# Recognition of a helix and an exposed strand on NADPH dehydrogenase 1

## The two chains and the site

Target, NADPH dehydrogenase 1 from Rhizoctonia solani (possibly one domain of it): MSEQPIVIPKLFQPLRVGDITLQHRVILAPLTRFRANKEHVHQDIAAEYYEQRAEVPGTLLITEATFIAAEAGGYNNVPGIWSEDQIQAWKNVVERVHAKGSYIYLQLWAIGRAAEPDVIHTEGYPYVSSSSTLLEGRSEAPQELTKEDIKRYVGLYVQAAKNAVHKAGFNGVEIHAAK

Starting binder, a 69-residue minibinder: EVEIEVEVDDDDDDDDVEVNFYGVDDGIDDNLLEFLSRLIKKLIKELGKELSIAEIRMENNEFTIILVR

Predicted complex (target, then binder):
Amino acid sequence: MSEQPIVIPKLFQPLRVGDITLQHRVILAPLTRFRANKEHVHQDIAAEYYEQRAEVPGTLLITEATFIAAEAGGYNNVPGIWSEDQIQAWKNVVERVHAKGSYIYLQLWAIGRAAEPDVIHTEGYPYVSSSSTLLEGRSEAPQELTKEDIKRYVGLYVQAAKNAVHKAGFNGVEIHAAK
Amino acid sequence: EVEIEVEVDDDDDDDDVEVNFYGVDDGIDDNLLEFLSRLIKKLIKELGKELSIAEIRMENNEFTIILVR
Repeated sequence: MSEQPIVIPKLFQPLRVGDITLQHRVILAPLTRFRANKEHVHQDIAAEYYEQRAEVPGTLLITEATFIAAEAGGYNNVPGIWSEDQIQAWKNVVERVHAKGSYIYLQLWAIGRAAEPDVIHTEGYPYVSSSSTLLEGRSEAPQELTKEDIKRYVGLYVQAAKNAVHKAGFNGVEIHAAK
Repeated sequence: EVEIEVEVDDDDDDDDVEVNFYGVDDGIDDNLLEFLSRLIKKLIKELGKELSIAEIRMENNEFTIILVR
């Protein structure tokens, strides 16, 4: 398997990625839309958004960034993939994309130091990252993840990938992490 | 740019996954490297029969992994 990124080479040439053959270019991940509710569950308007972008068969979509767990969040109204309601909402999105003959990957995210500290604290979790480096413009530095936290976060990413692929039916996942 | 090499030995039930980093300089966070190594190993062990790694890349203390069916 090539380790090259999902490629957008030429707009109209078929491209084979894993088990799928793309008829068209990969559409870049959409802007964060802030359309999920307070429980980080996508609403029907999000399903319509992705369905519209899947209209041309053979399109590959990559979703907006989606939290792997509540403790990995830190923005209101961003979708998650850890609860049954979230999974079912994503499953609906996936089904509508597949009905158009298109494909979709879920972008998995643990937001880390970019989290809003007030938001993550209000949700009952510490503000954490891989190091305690202060993000420019912030007054609170994140707590550095311990080695046990690192192992736990690995598990959170793996479980989110399972939820995405096995339960929601995504064609794949893109895992993105930053310090 | 950090290069990442993943080797899988599946000759027996105890699959060995080795993750090697190349081009690491002093600016790369060791905790991020450990996290990435553990993540790759666990993804392969738990999802490797169903998903393939299409891409692993790491630049400037950020990484991306793409797994596909």

Structures and outcomes here are all computed; no binding has been measured.

The target offers a helical surface, running from Lys147 to His166, beside a strand from Gly172 to Ala178, with loops around them. The binder answers with one helix and one strand. Its helix sets Phe35, Leu39 and Leu43 against greasy target residues such as Ile150, Val154 and Val158, while Glu46 forms a salt bridge with target Lys162 and Glu50 hydrogen-bonds to target His166. Its strand 4 pairs, backbone to backbone, with target Val173, Ile175 and Ala177.

## The start of the helix and the paired strands

Assuming the binder acquires Lys42→Val/Ala54→Asn/Val68→His, the complex is predicted to be as stable as before, and the starting design remains the incumbent. On the helix, Val42 rests on target Val154 and Val158, just as Lys42 does. Position 54, on strand 3, has no lasting contact either way. On strand 4, His68 keeps target Gly18 and Tyr105 and adds Val17. Contacts this similar probably account for the tie.

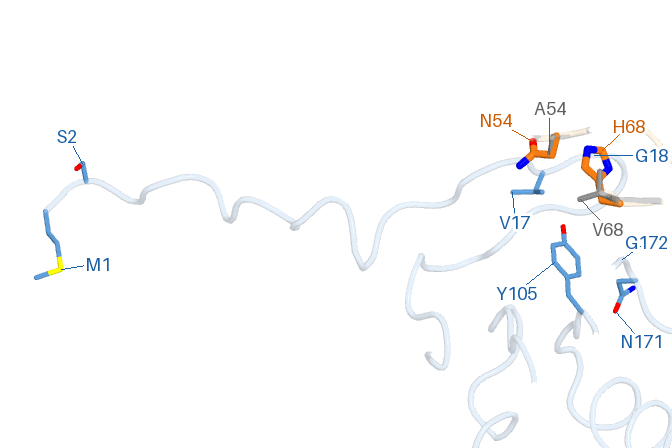
Val68→His and Ala54→Asn, with the old side chains gray, the new ones orange, and target residues including Val17, Gly18 and Tyr105 blue. The close-ups each come from a single predicted structure, whose polar contacts are dashed; the text goes by what most predictions agree on, which may be fewer bonds.

With the incumbent as the baseline, Leu32→Tyr/Leu67→Met/Arg69→Lys is predicted to raise affinity for the target, and all three are carried forward. Leu32, on the helix, has no lasting contact; Tyr32 lies against target Ser130, Ala177, Ala178 and Lys179, and its side chain hydrogen-bonds to the backbone of Ala177. Met67 keeps the strand pairing with target Val173 but not the side-chain packing. Lys69 keeps its backbone bonds to target Asp19 and Asn171 and gives up arginine's bond to the backbone of Val165. Tyrosine brings both a ring and a hydroxyl to its spot, which may contribute, but the trio is tested only together.

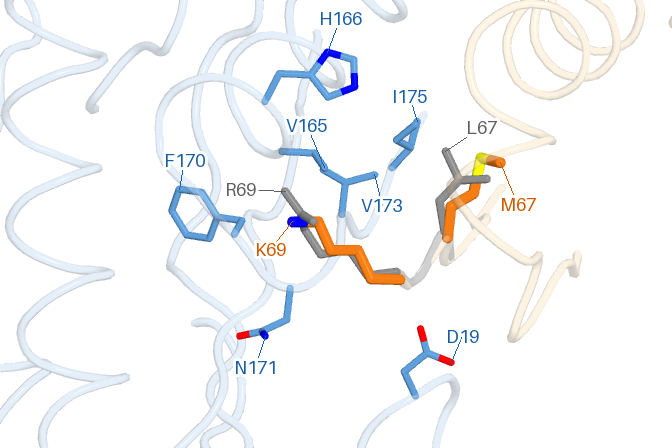
Arg69→Lys and Leu67→Met, near target Asp19, Val165, Asn171 and Val173.

The Tyr32→Phe/Asn61→Gly/Ile65→Leu change seems, on prediction, to do nothing, and the incumbent stands. Phe32 keeps all four target neighbors but, lacking the hydroxyl, loses the bond to the backbone of Ala177. In the loop before strand 4, Gly61 swaps asparagine's packing on target Lys179 for a backbone pairing with it. Leu65 pairs with and covers target Ile175 as isoleucine does. Thr64 loses its hydrogen bond to target His176. The contacts do not show what offsets these losses.

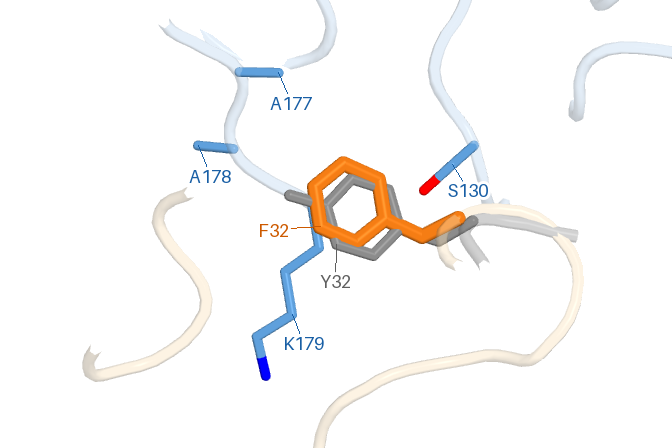
Tyr32→Phe beside target Ser130, Ala177, Ala178 and Lys179.

## Polar partners along the helix and strand

The Glu34→Asp/Glu50→Ile/Thr64→Val variant is predicted to be a far weaker binder than the incumbent, which stays. On the helix, Glu34 holds a salt bridge with target Lys147 that the shorter Asp34 does not keep. Ile50 still touches target His166 but cannot hydrogen-bond to it. On strand 4, Val64 covers target Glu174 and His176 but loses threonine's bond to His176. Asn31 also drops its bonds to the backbones of Ser130 and Leu145. Losing so many polar links at once plausibly explains the large drop, though not each replacement's share.

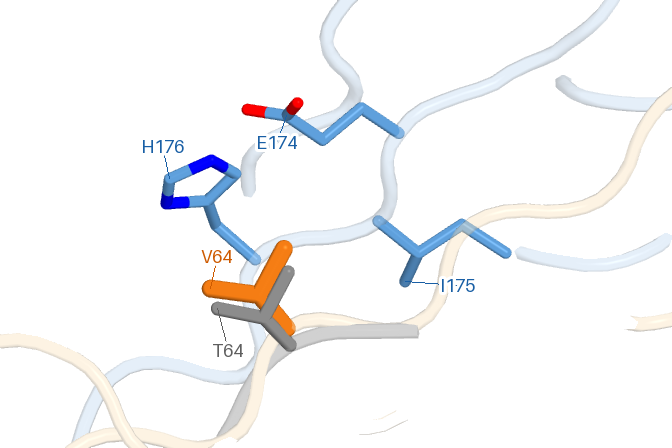
Thr64→Val beside target Glu174, Ile175 and His176.

With Ile28→Pro/Leu47→Ile/Glu50→Asn applied, binding to the target is presumably much reduced, and the incumbent is kept. Pro28, in the loop leading into the helix, makes firmer contact with target Lys179, as Ile47 does with Lys162. Asn50 rests on target His166 without the hydrogen bond Glu50 makes, and Asn31 loses its bond to the backbone of Leu145. Asparagine, shorter and uncharged, is probably a poorer partner for the histidine, but the contacts alone do not explain so large a fall.

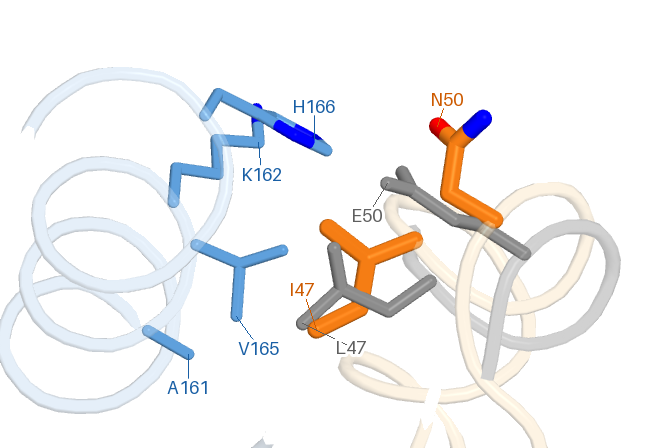
Leu47→Ile and Glu50→Asn near target Ala161, Lys162, Val165 and His166.

Assuming the binder acquires Glu46→Asp/Glu62→Gln/Ile66→Asn, the complex is predicted to be less stable, so nothing is carried forward. Asp46 still rests on target Val158 but loses the salt bridge with Lys162. On strand 4, Gln62 gains a hydrogen bond to target His176, while Asn66 keeps Glu174 and loses Tyr105. The likely cost lies in an acid too short for its lysine, in a polar side chain replacing a greasy one near an aromatic ring, or in both.

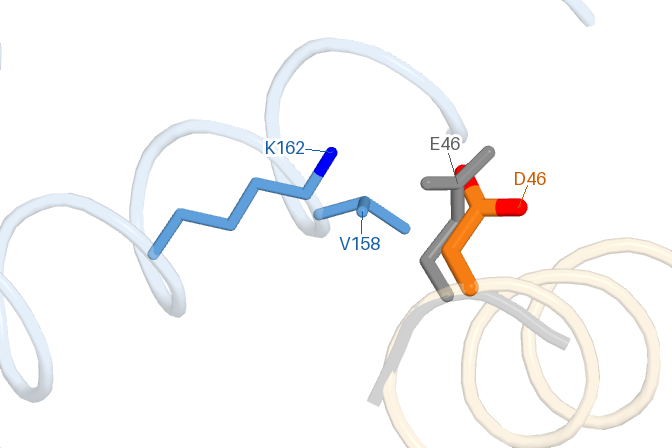
Glu46→Asp beside target Val158 and Lys162.

## The Lys151 surface and the loop before the helix

With the incumbent as the baseline, Tyr32→Asp/Arg38→Trp/Thr64→Asn is predicted to lower affinity for the target sharply, and the incumbent holds. Asp32 exchanges tyrosine's broad contact and backbone bond for a single hydrogen bond to target Ser130. Arg38 sits on target Lys151 despite their like charges; Trp38 removes that clash and covers Ile150 as well. Asn64 keeps the bond to target His176 but leaves Glu174. Asn31 loses both its backbone partners. Small, charged aspartate is probably a poor stand-in for an aromatic ring, and relieving the charge clash does not rescue the design.

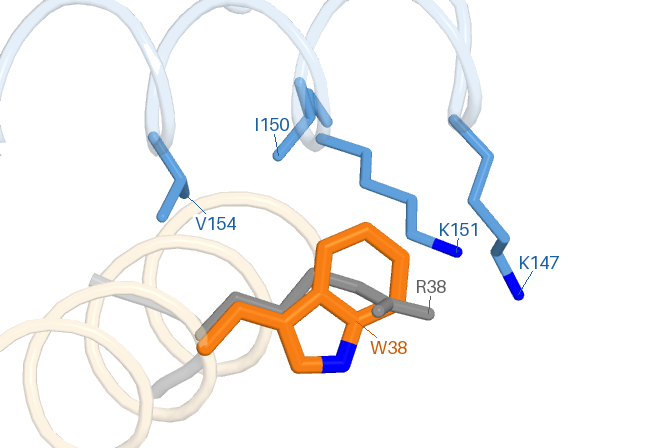
Arg38→Trp near target Lys147, Ile150, Lys151 and Val154.

The Asp29→Arg/Asn31→Trp/Lys69→Arg change seems, on prediction, to hurt, and the incumbent remains. Asp29, in the loop, only grazes target Ser130 and Ser131; Arg29 forms a salt bridge with Glu144. Trp31 stays on target Ile150 but loses asparagine's bonds to the backbones of Ser130 and Leu145. Arg69 bonds to the backbones of target Val165 and Phe170 but no longer pairs with Asp19. The new salt bridge may simply not repay the bonds lost at position 31.

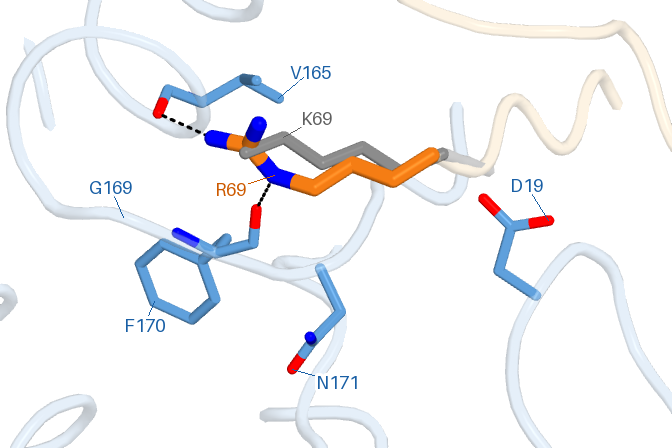
Lys69→Arg among target Asp19, Val165, Phe170 and Asn171.

The Asp29→Glu/Asn31→Gln/Asn61→Phe variant is predicted to be a weaker binder than the incumbent, which is retained. Glu29 gains a salt bridge with target Lys179, Gln31 keeps all of asparagine's contacts, and Phe61 adds backbone pairing to its packing on Lys179. Elsewhere, Glu34 loses its salt bridge with target Lys147 and Tyr32 its packing on Ala177. Those losses may matter; the contacts at the replaced positions do not explain the result.

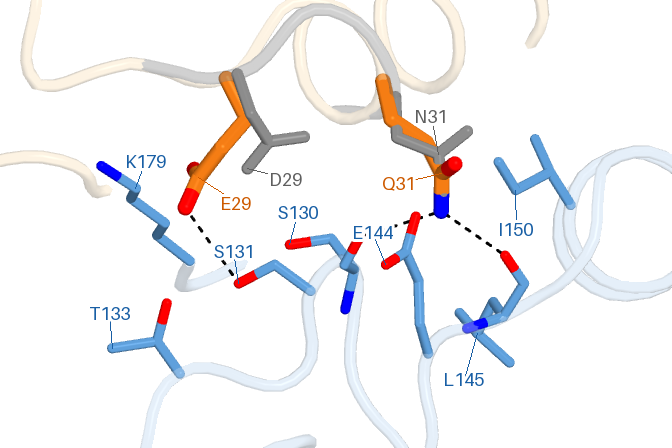
Asn31→Gln and Asp29→Glu near target Ser130, Glu144, Leu145 and Lys179.

With Ile28→Tyr/Arg38→His/Glu50→Tyr applied, binding to the target is presumably reduced, and the incumbent stays. Tyr28 lies on target Lys179. His38 touches Lys151 and Val154 with less positive charge than arginine. Tyr50 covers target His166 without glutamate's hydrogen bond, and Asn31 again loses both backbone bonds. Added aromatic surface seems not to compensate for the lost polar links.

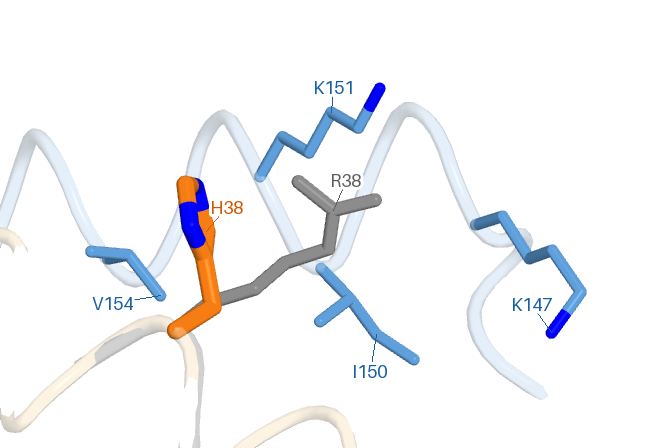
Arg38→His near target Lys147, Ile150, Lys151 and Val154.

## The acidic positions and the greasy core

Assuming the binder acquires Leu36→Met/Glu46→Val/Glu50→Ile, the complex is predicted to be less stable, and the incumbent is unchanged. Met36, on the helix, touches target Ala177 more firmly than leucine. Val46 keeps Val158 but has no salt bridge with Lys162, and Ile50 rests on His166 without a hydrogen bond. A new salt bridge joins binder Arg57 to target Glu174. Two greasy side chains now face a lysine and a histidine that had acidic partners, a likely cause of the loss.

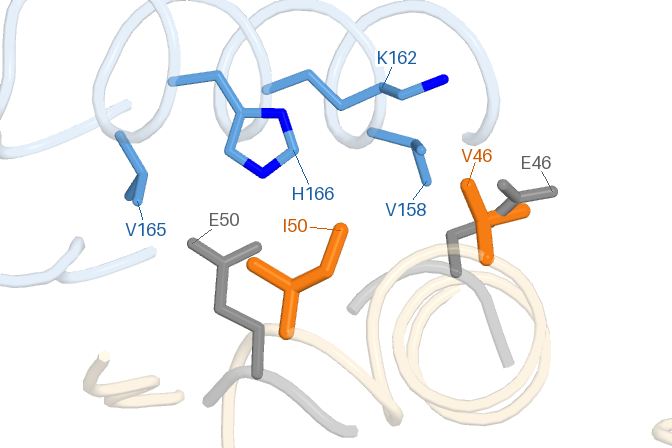
Glu46→Val and Glu50→Ile near target Val158, Lys162, Val165 and His166.

With the incumbent as the baseline, Asn31→Gln/Tyr32→His/Leu43→Ile is predicted to lower affinity for the target by a large margin, and none is kept. Gln31 again preserves asparagine's contacts. His32 only brushes target Ala177, Ala178 and Lys179, and tyrosine's bond to the backbone of Ala177 is gone. Ile43 touches Val158 and Ile175 more loosely than Leu43. The thinner contact at positions 32 and 43 fits the fall, but its shares cannot be separated.

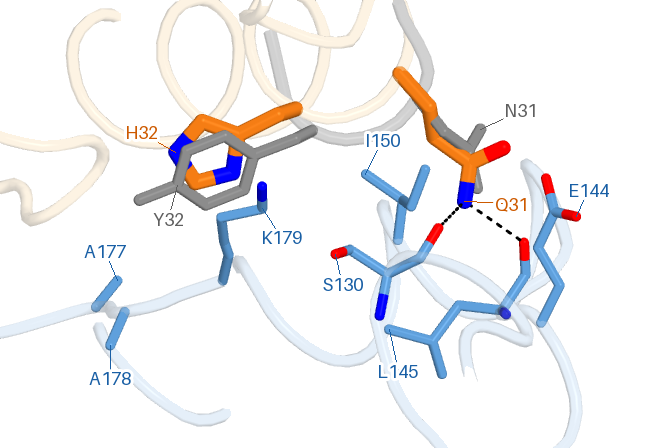
Asn31→Gln and Tyr32→His near target Ser130, Leu145, Ala177 and Lys179.

The Glu46→Ala/Phe63→Gln/Met67→Leu change seems, on prediction, to hurt badly, and the incumbent stands. Ala46 merely grazes target Val158 and Lys162, with no charge to offer the lysine. On strand 4, Gln63 keeps the pairing with Ala177 and adds a side-chain bond to its backbone, while Leu67 regains packing on Val173. Asn31 loses both backbone bonds. The missing acid probably contributes; neither strand replacement loses contact.

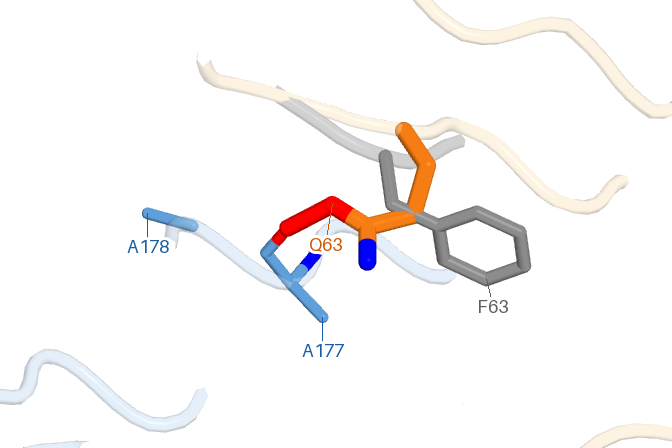
Phe63→Gln beside target Ala177 and Ala178.

## Position 47 and the edges of the interface

The Asn31→Glu/Leu47→Met/Ile66→Thr variant is predicted to be a weaker binder than the incumbent, which is kept. Glu31 only skims target Lys147, abandoning Ile150 and the backbones of Ser130 and Leu145. Leu47 has loose contact with the target; Met47 settles on Ala161, Lys162, Val165 and His166. Thr66 keeps Tyr105 but loses Glu174. The gain at position 47 seems not to cover the losses at 31 and 66.

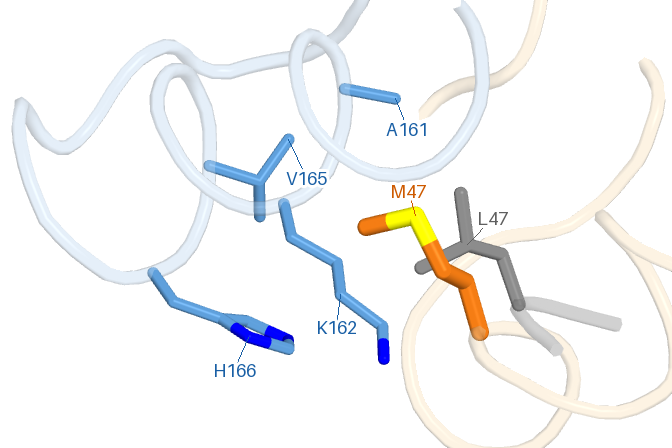
Leu47→Met among target Ala161, Lys162, Val165 and His166.

With Gly27→Ser/Arg38→Gln/Leu47→Tyr applied, binding to the target is presumably reduced, and the incumbent remains. Ser27, in the loop, keeps glycine's backbone bond to target Lys179. Gln38 sheds arginine's charge but only skims Lys151. Tyr47 packs on Ala161 and hydrogen-bonds to the backbones of Val158 and Lys162. Meanwhile Glu34 loses its salt bridge with target Lys147, which may outweigh the new bonds.

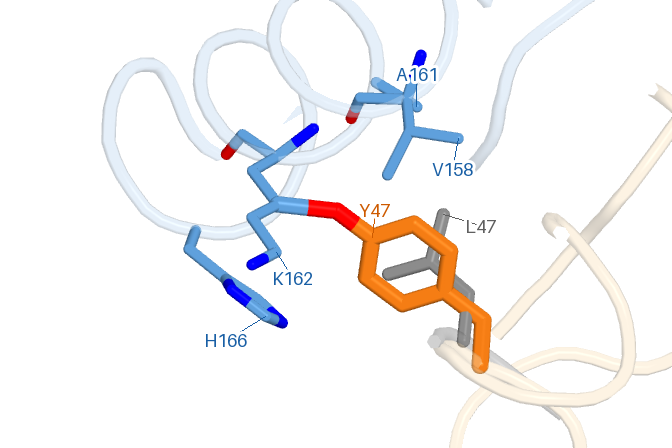
Leu47→Tyr near target Val158, Ala161, Lys162 and His166.

Assuming the binder acquires Gly27→Ser/Asn61→Gly/Ile65→Leu, the complex is predicted to be more stable, and all three join the incumbent. Ser27 keeps the backbone bond to target Lys179 and adds one from its side chain. Gly61 has only light contact, and Leu65 keeps isoleucine's pairing and packing on Ile175. Nearby, Asp29 bonds to target Ser130 and Asn31 to Glu144, while Thr64 loses its bond to His176. The added polar links may help, but no single replacement can be credited.

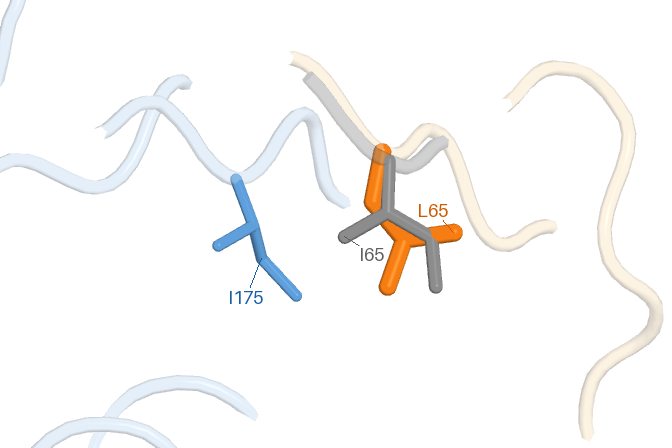
Ile65→Leu beside target Ile175.

With this new incumbent as the baseline, Asp9→Glu/Arg38→Gln/Leu47→Phe is predicted to keep affinity for the target at baseline, so none is adopted. Position 9, in a loop, is away from the target in both forms. Gln38 again touches the Lys151 surface lightly. Phe47 packs on target Ala161 and Lys162, while Asn31 loses its bond to Glu144 and its packing on Ser130 and Ile150. Gain and loss may roughly cancel.

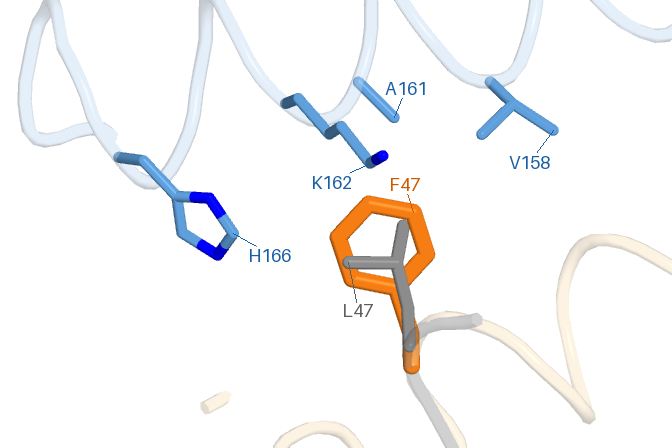
Leu47→Phe near target Val158, Ala161, Lys162 and His166.

## The best design and what this target wants

The best design carries Ser27, Tyr32, Gly61, Leu65, Met67 and Lys69, and is predicted to bind better than the starting design: EVEIEVEVDDDDDDDDVEVNFYGVDDSIDDNYLEFLSRLIKKLIKELGKELSIAEIRMENGEFTLIMVK

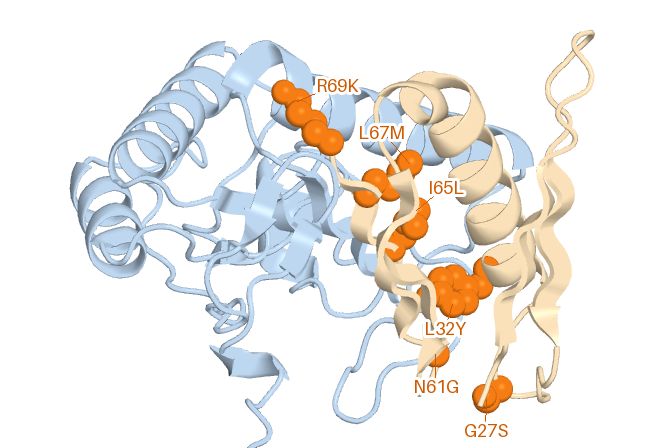
The whole complex, target pale blue and binder pale orange, with the side chains that differ from the start as orange spheres.

The predictions favor a helix with a greasy face and acids at fixed points. Phe35, Leu39 and Leu43 cover target Ile150, Val154, Tyr157 and Val158. Glutamate looks best kept at position 46, facing Lys162, and at 50, facing His166: every replacement tried at either lost the polar link and fared worse, though always in company. Glu34, facing Lys147, deserves the same caution on thinner evidence.

At position 32, an aromatic side chain suits the patch from Ser130 to Lys179. Tyrosine arrived with a gain and phenylalanine with a tie, while designs with aspartate or histidine fell far. Asparagine at 31 is a sound default; no design that replaced it improved, even when glutamine kept its contacts.

On strand 4, backbone pairing with target Val173, Ile175 and Ala177 is the framework, and position 65 accepts isoleucine or leucine. Position 66 favors a greasy side chain beside Tyr105. Threonine is the safer choice at 64, although its bond to His176 is absent from the best design.

Filling space at 47, or removing the like charge at 38, has brought no predicted gain. What to avoid above all is trading a polar link for mere coverage. Because replacements came in groups, these remain leanings, best tested one at a time.